The binder covers a mostly helical face of its target, ABC-three component system middle component 7 from Actinomycetes, along with neighbouring strands and loops. Leucines, phenylalanines and alanines make much of this surface nonpolar, with polar and charged side chains scattered among them.

Target sequence: MRFPNKLYPFSESTLALFAPILTILEAEPVSISELRVRLDNPAIEDLLDALTALFALKQINVDSTTGVIVRAR

The starting design is a helical minibinder of 93 residues: SEREEAFIRRLERLAEEAGVDPAAARRRAERRLDSAYDDTARANRKEFPQIVVEQLEPEFPGDLSREEKEEHVRENIDEYLDAIVEADRRARQ

The predicted pose of the binder on its target:
Amino acid sequence: MRFPNKLYPFSESTLALFAPILTILEAEPVSISELRVRLDNPAIEDLLDALTALFALKQINVDSTTGVIVRAR
Amino acid sequence: SEREEAFIRRLERLAEEAGVDPAAARRRAERRLDSAYDDTARANRKEFPQIVVEQLEPEFPGDLSREEKEEHVRENIDEYLDAIVEADRRARQ
């Protein structure tokens, strides 16, 4: 195994959410609640993990003024 | 950090709205951020390419070594994320 468990941030289910999340955020910032609805209410643990992984990889952020999720570049 | 805390508070709110224990959601996110933040540069340059190669290996030419695949991802992270997004868009059509 190339990764210790604490350094392997996501499952295949989590990875599957990366593309839809980034696609939505490329078009516009959205709240987390709107994102969940737009993704057709995915399993909540997968969504939490996907958002955490994308944040850790510096692909998304939170807008401090509005509190919505934004695509970080 | 303040950005991490702001992010985690939003995850807690999402968990609460979904009927999931917000404290458990916070602990899960903190654990994953700690592993990714051991070295943010390492996560972007080493750990992410390893994960991409393991998850998307059929998409690479079969004659590349694992190290060559990882280096290719490291050099082209944004392009691989763009490819994943495009592949998902096509699959949803």

All structures and outcomes here are computed predictions, untested by experiment. Each round applies one or more swaps to the running best binder, initially the starting design.

## Round 1: V85F

V85F enlarges a nonpolar side chain in binder helix 4. The starting design has no reliable placement on the target, so Val85 has no assignable partners. The binder bearing V85F is predicted to stick worse than the running best. It too lacks a dependable pose, and contacts cannot explain the decline.

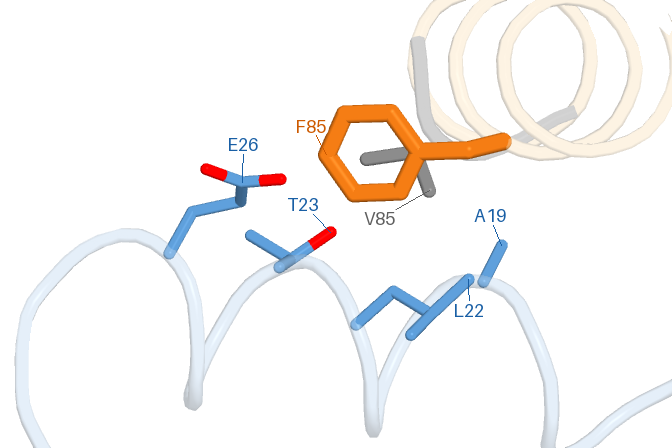
V85F near target Ala19, Leu22, Thr23 and Glu26, with the old side chain gray, the new one orange and target residues blue. Only one of the repeated predictions is pictured each time, with dashes for its possible hydrogen bonds; the text goes by what most predictions agree on, which may be fewer bonds.

## Round 2: D88L

D88L replaces Asp88 in helix 4, whose contacts are unknown. The predicted outcome for binding is a decline. Leucine trades a negative charge for nonpolar surface, but the binder's position stays unresolved.

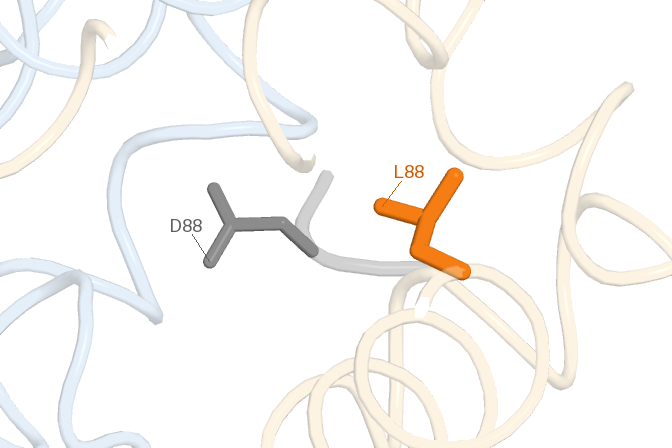
D88L, with the old binder laid onto the new pose and no target residue close enough to draw.

## Round 3: R32H

Arg32, in binder helix 2, likewise has no trustworthy contacts. When R32H is applied, contact with the target should weaken. Histidine is shorter and mostly uncharged, though without a settled pose neither property can be tied to the loss.

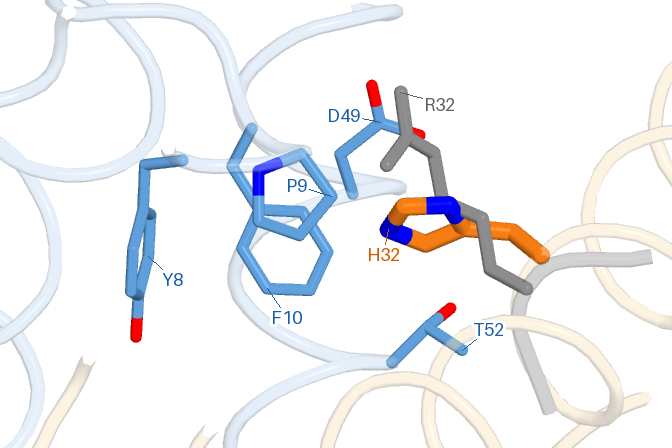
R32H with target Tyr8, Phe10, Asp49 and Thr52.

## Round 4: F7V

F7V removes the ring of Phe7, a helix 1 residue of uncertain surroundings. What it does, basically, is reduce predicted binding. Valine offers less surface and suits a helix less well; either could matter, but the docking remains too doubtful to tell.

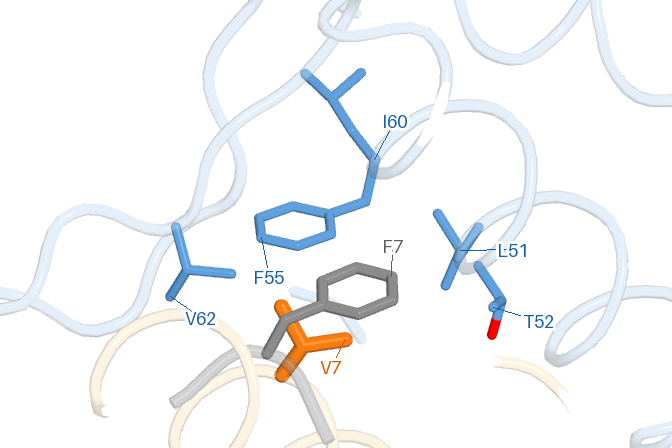
F7V with target Leu51, Thr52, Phe55 and Val62.

## Round 5: A25Q/A29L/E47F

These swaps enlarge Ala25, Ala29 and Glu47 in binder helix 2, none with established partners. In summary, A25Q/A29L/E47F is a predicted setback. No clear binding mode emerges, and the three effects cannot be separated.

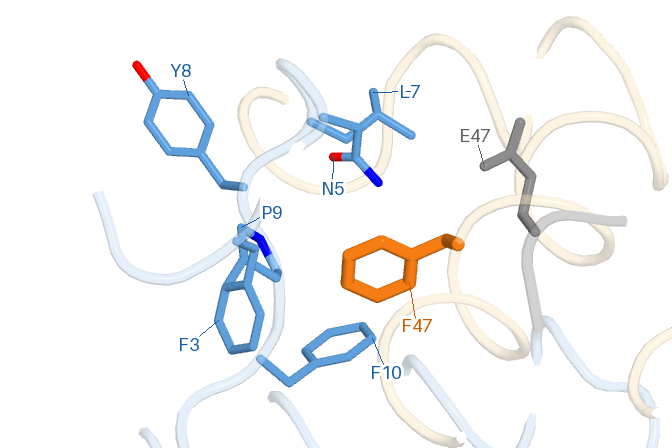
E47F with target Phe3, Leu7, Tyr8 and Phe10.

## Round 6: A29D/E54Y/Q55F

Binder helix 2 receives an acid at Ala29 and aromatic rings at Glu54 and Gln55, all positions with undetermined contacts. The binder bearing these swaps is expected to hold the target less well than the running best. Its placement is still uncertain, leaving the cause open.

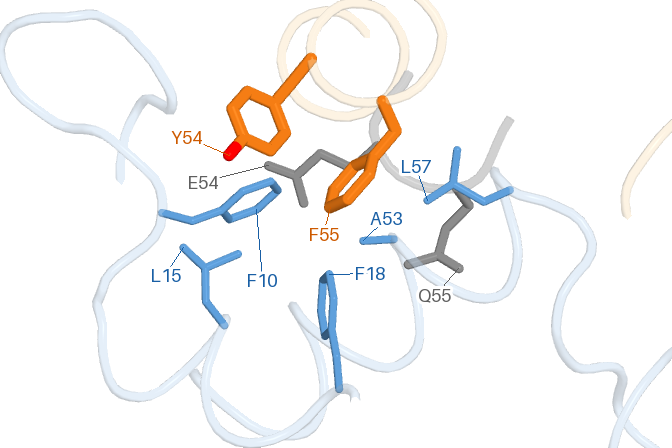
Q55F and E54Y with target Phe10, Leu15, Phe18 and Leu57, the old binder laid onto the new pose.

## Round 7: L81H

L81H puts a polar ring in place of Leu81 in helix 4, again with no known partner. The computed result is a decline in binding. There is no credible pose to explain it, and the starting design remains the running best.

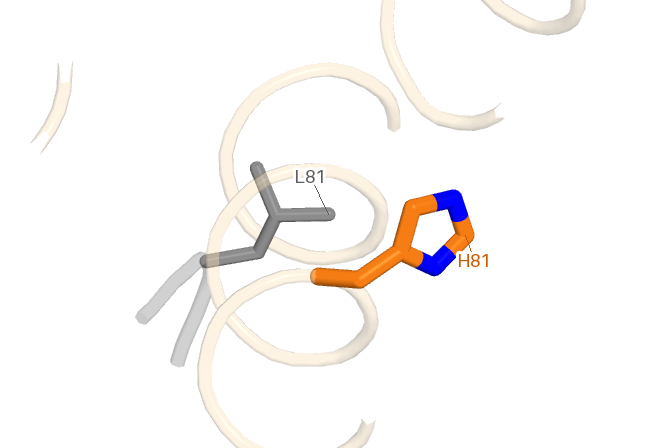
L81H, with the old binder overlaid on the new pose and no target residue within drawing range.

## Round 8: N44E/I51M

Asn44 and Ile51 lie in binder helix 2, their contacts undefined. When N44E/I51M is applied, binding should strengthen.

The binder now takes a definite position. Its Glu44 rests against target Ala53 and Ala56, and its Met51 against target Thr14 and Leu15. Flexible methionine may adapt well to that patch, while glutamate's methylene groups can cover the small alanines. Both also favor helices more than the residues they replace. Neither swap is tested alone, and both are carried forward.

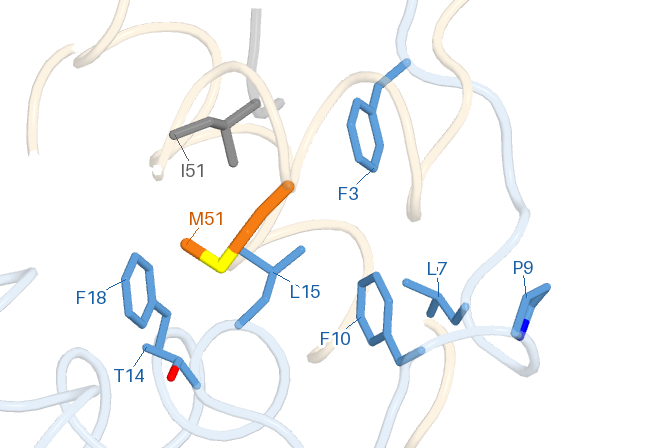
I51M with target Phe10, Thr14, Leu15 and Phe18.

## Round 9: D78N/I84M

In binder helix 4, Asp78 hydrogen-bonds to target Gln59, and Ile84 lies against target Phe3. What D78N/I84M does is sharply reduce predicted binding. The defined pose disappears. Asparagine may accept the hydrogen bond less strongly, or methionine may fit less snugly than branched isoleucine. Even conservative swaps can be costly in combination.

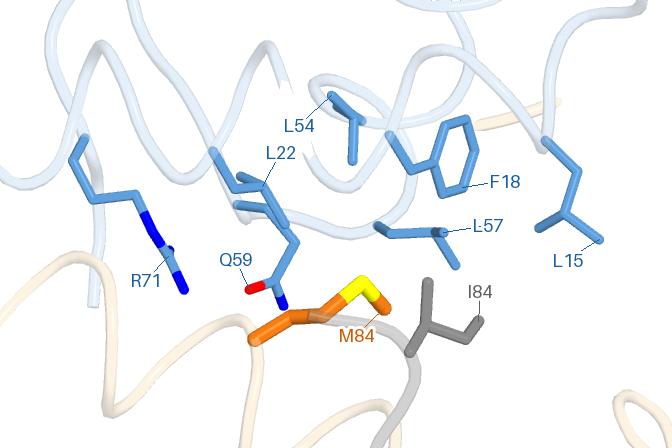
I84M laid onto the earlier pose, with target Leu15, Phe18, Leu22 and Leu57.

## Round 10: N76I/A87M

These swaps add nonpolar bulk at binder Asn76, in a loop, and Ala87, in helix 4. Neither residue touches the target consistently. The verdict on N76I/A87M is a large predicted setback. The binder can no longer be placed reliably. Direct contacts do not explain this, although isoleucine may resist a loop shape that asparagine allows.

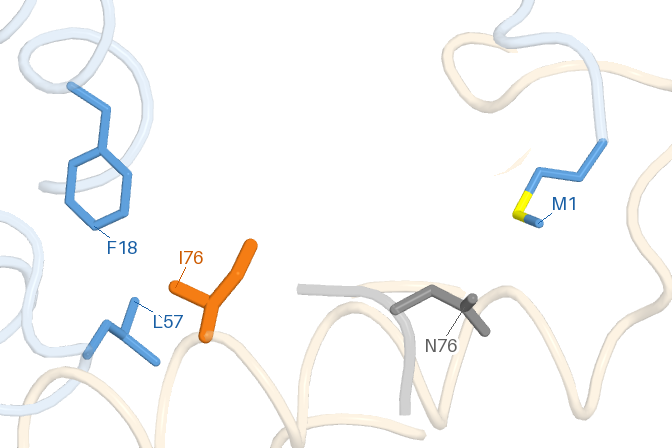
N76I laid onto the earlier pose, with target Met1, Phe18 and Leu57.

## Round 11: D88Y

Binder Asp88 now sits against target Ala19. The binder bearing D88Y is predicted to stick about as well as the running best. Its Tyr88 reaches target Tyr8 and Pro20 as well as Ala19, and its Gln55 picks up target Phe10. The added packing apparently brings little net benefit, and the swap is not kept.

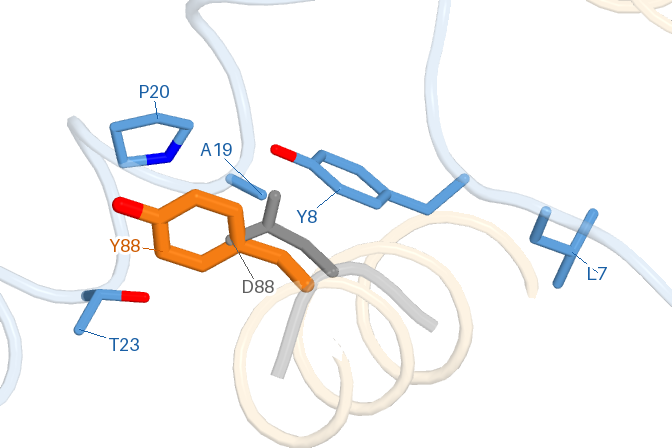
D88Y with target Tyr8, Ala19 and Pro20.

## Round 12: R10I

R10I changes Arg10 in helix 1, which leans on target Val62 and Gly67. The modelled outcome for binding is an improvement.

Ile10 keeps both partners and adds target Ile32. A compact hydrocarbon probably suits this nonpolar patch better than a long, charged side chain. Elsewhere, binder Arg3 gains packing with target Phe55 and a hydrogen bond to target Asn61, and binder Ala25 meets target Leu48. Binder Tyr80 and Ala83 let go of target Phe3. R10I joins the running best.

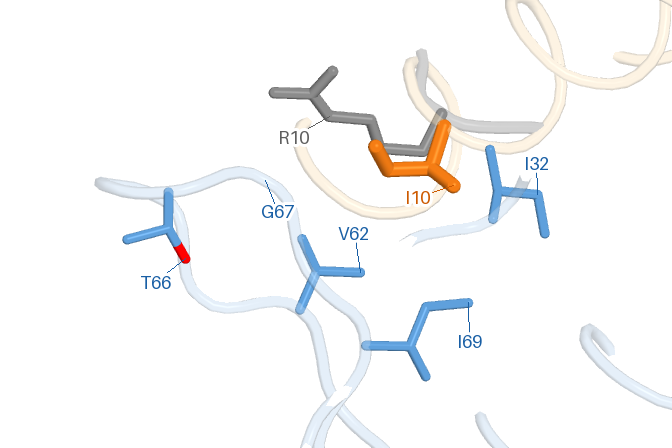
R10I with target Ile32, Val62 and Gly67.

## Round 13: E47L

Glu47 in binder helix 2 makes no lasting target contact. With E47L applied, binding should weaken. Leu47 finds no steady partner either, and binder Arg32 loses its contact with target Thr52. The cost may be indirect, from placing a greasy side chain where the target does not bury it.

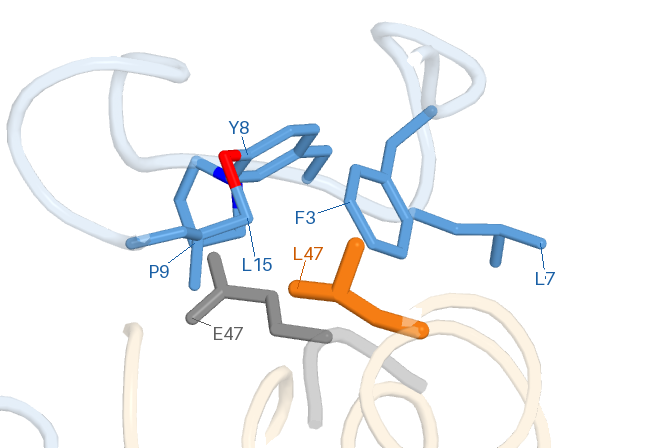
E47L with target Phe3, Leu7, Tyr8 and Pro9, the old binder laid onto the new pose.

## Round 14: R3L/D88V

Arg3 in binder helix 1 touches target Phe55 and Asn61, hydrogen-bonding to the latter, while binder Asp88 touches target Ala19. Basically, R3L/D88V cuts predicted binding severely. No reliable pose survives. Leucine's side chain cannot hydrogen-bond, which is a plausible cause, but valine may also contribute by unsettling helix 4.

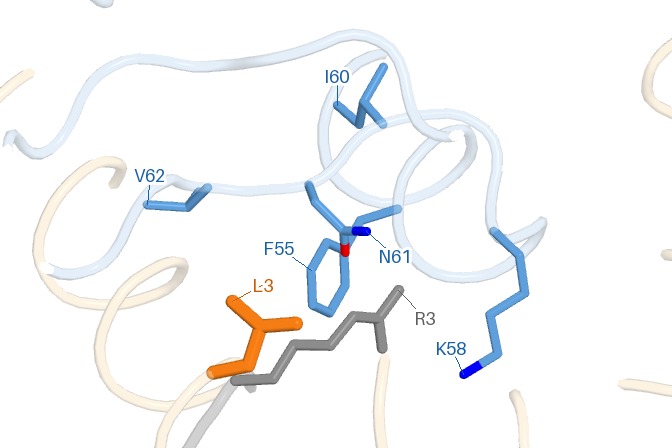
R3L with target Phe55, Ile60 and Asn61.

## Round 15: A43L/I77F/A87R

Binder Ala43 in helix 2 and Ile77 in helix 4 both contact target Leu57; binder Ala87 has no regular partner. In summary, A43L/I77F/A87R is a large predicted improvement.

The pose shifts. Leu43 now meets target Phe3 and Phe18, Phe77 stays on target Leu57, and Arg87 remains unengaged. Binder Arg3 adds hydrogen bonds to the backbone of target Phe55 and Ile60, and binder Ala6 reaches target Val62. In exchange, binder Leu11 leaves target Leu51, and binder Leu14 leaves target Arg36 and Ile44.

Larger nonpolar side chains may fill the interface better and reseat helix 1, but no single swap can take the credit. All three are carried forward.

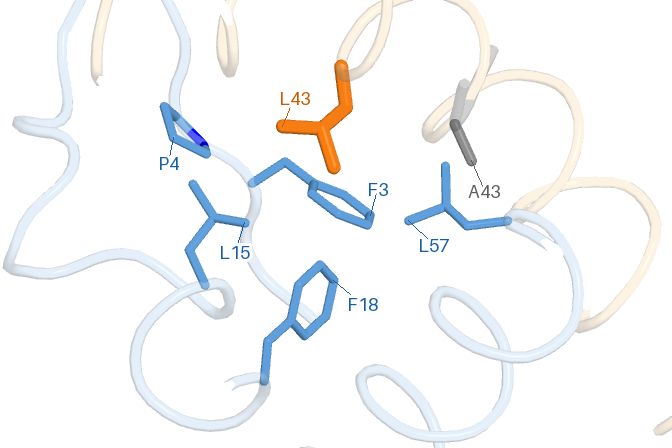
A43L with target Phe3, Phe18 and Leu57, the old binder laid onto the new pose.

## Round 16: F7Q/L43V

Binder Phe7 nestles among target Leu51, Thr52, Phe55 and Val62, and binder Leu43 lies against target Phe3 and Phe18. The binder bearing F7Q/L43V is predicted to stick far worse than the running best, and its placement becomes uncertain.

Polar glutamine is probably a poor substitute for a ring in that largely nonpolar site, and valine shortens the reach of position 43. Since even alanine at 43 allowed a defined pose, F7Q is the likelier culprit, though it is not isolated.

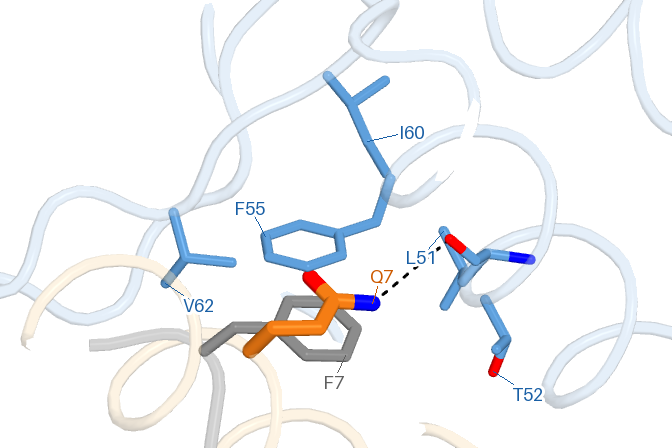
F7Q with target Leu51, Thr52, Phe55 and Val62.

## Round 17: R3Q/E4H/R32L

R3Q/E4H/R32L replaces three charged binder residues. Arg3 hydrogen-bonds to target Asn61 and the backbone of target Phe55 and Ile60; both it and Glu4 lie against that phenylalanine. Arg32 forms salt bridges with target Glu45 and Asp49 while lying across target Leu48 and Thr52. The expected outcome for binding is a decline.

In a shifted pose, Gln3 keeps only target Asn61, His4 just grazes target Phe55, and Leu32 retains the packing without the salt bridges. Binder Glu2 gains a hydrogen bond to target Ser64, and binder Leu11 meets target Thr52. Binder Ile10 trades target Gly67 for Ile69, and binder Asp39 loses target Phe3. The gains probably fail to repay the arginines' lost polar bonds, though the swaps cannot be judged separately.

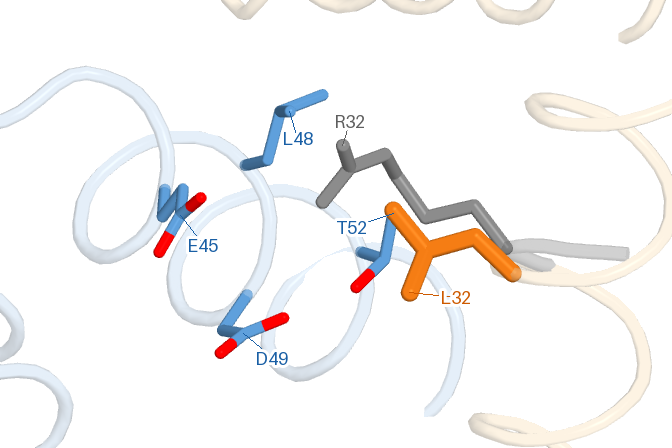
R32L with target Glu45, Leu48, Asp49 and Thr52.

## What the target wants

The best design carries N44E/I51M, R10I and A43L/I77F/A87R. It has a confidently modelled interface and is predicted to bind far better than the start.

Final sequence: SEREEAFIRILERLAEEAGVDPAAARRRAERRLDSAYDDTARLERKEFPQMVVEQLEPEFPGDLSREEKEEHVRENFDEYLDAIVERDRRARQ

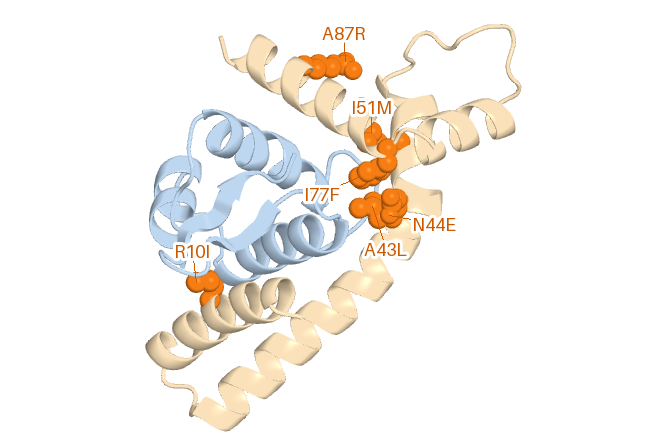
The final complex, with the target pale blue, the binder pale orange and side chains that differ from the start as orange spheres.

The predictions favor nonpolar side chains from three binder helices. Helix 1 supplies an aromatic ring at position 7 for the patch around target Leu51 and Phe55, and isoleucine at 10 for target Ile32 and Val62, the only gain traced to a single swap. Helices 2 and 4 supply leucine at 43 for target Phe3 and Phe18, phenylalanine at 77 for target Leu57, and aliphatic residues at 81 and 85 for target Leu22. Binder Glu44 and Met51 are favored as a pair, though only Glu44 keeps a steady contact in the final model, with target Leu57.

Around this core, the predictions favor long or charged polar partners: arginine at 3 for the target backbone and Asn61, arginine at 32 for target Glu45 and Asp49, and aspartates at 78 and 82 for target Gln59 and Arg71, respectively. Much of this evidence comes from grouped swaps or contacts alone.

The predictions disfavor a small or polar residue at binder position 7, loss of either of those arginines, and nonpolar bulk at 47. They also advise caution with the paired changes at 78 and 84 and at 76 and 87, and show no reward for extra packing at 88.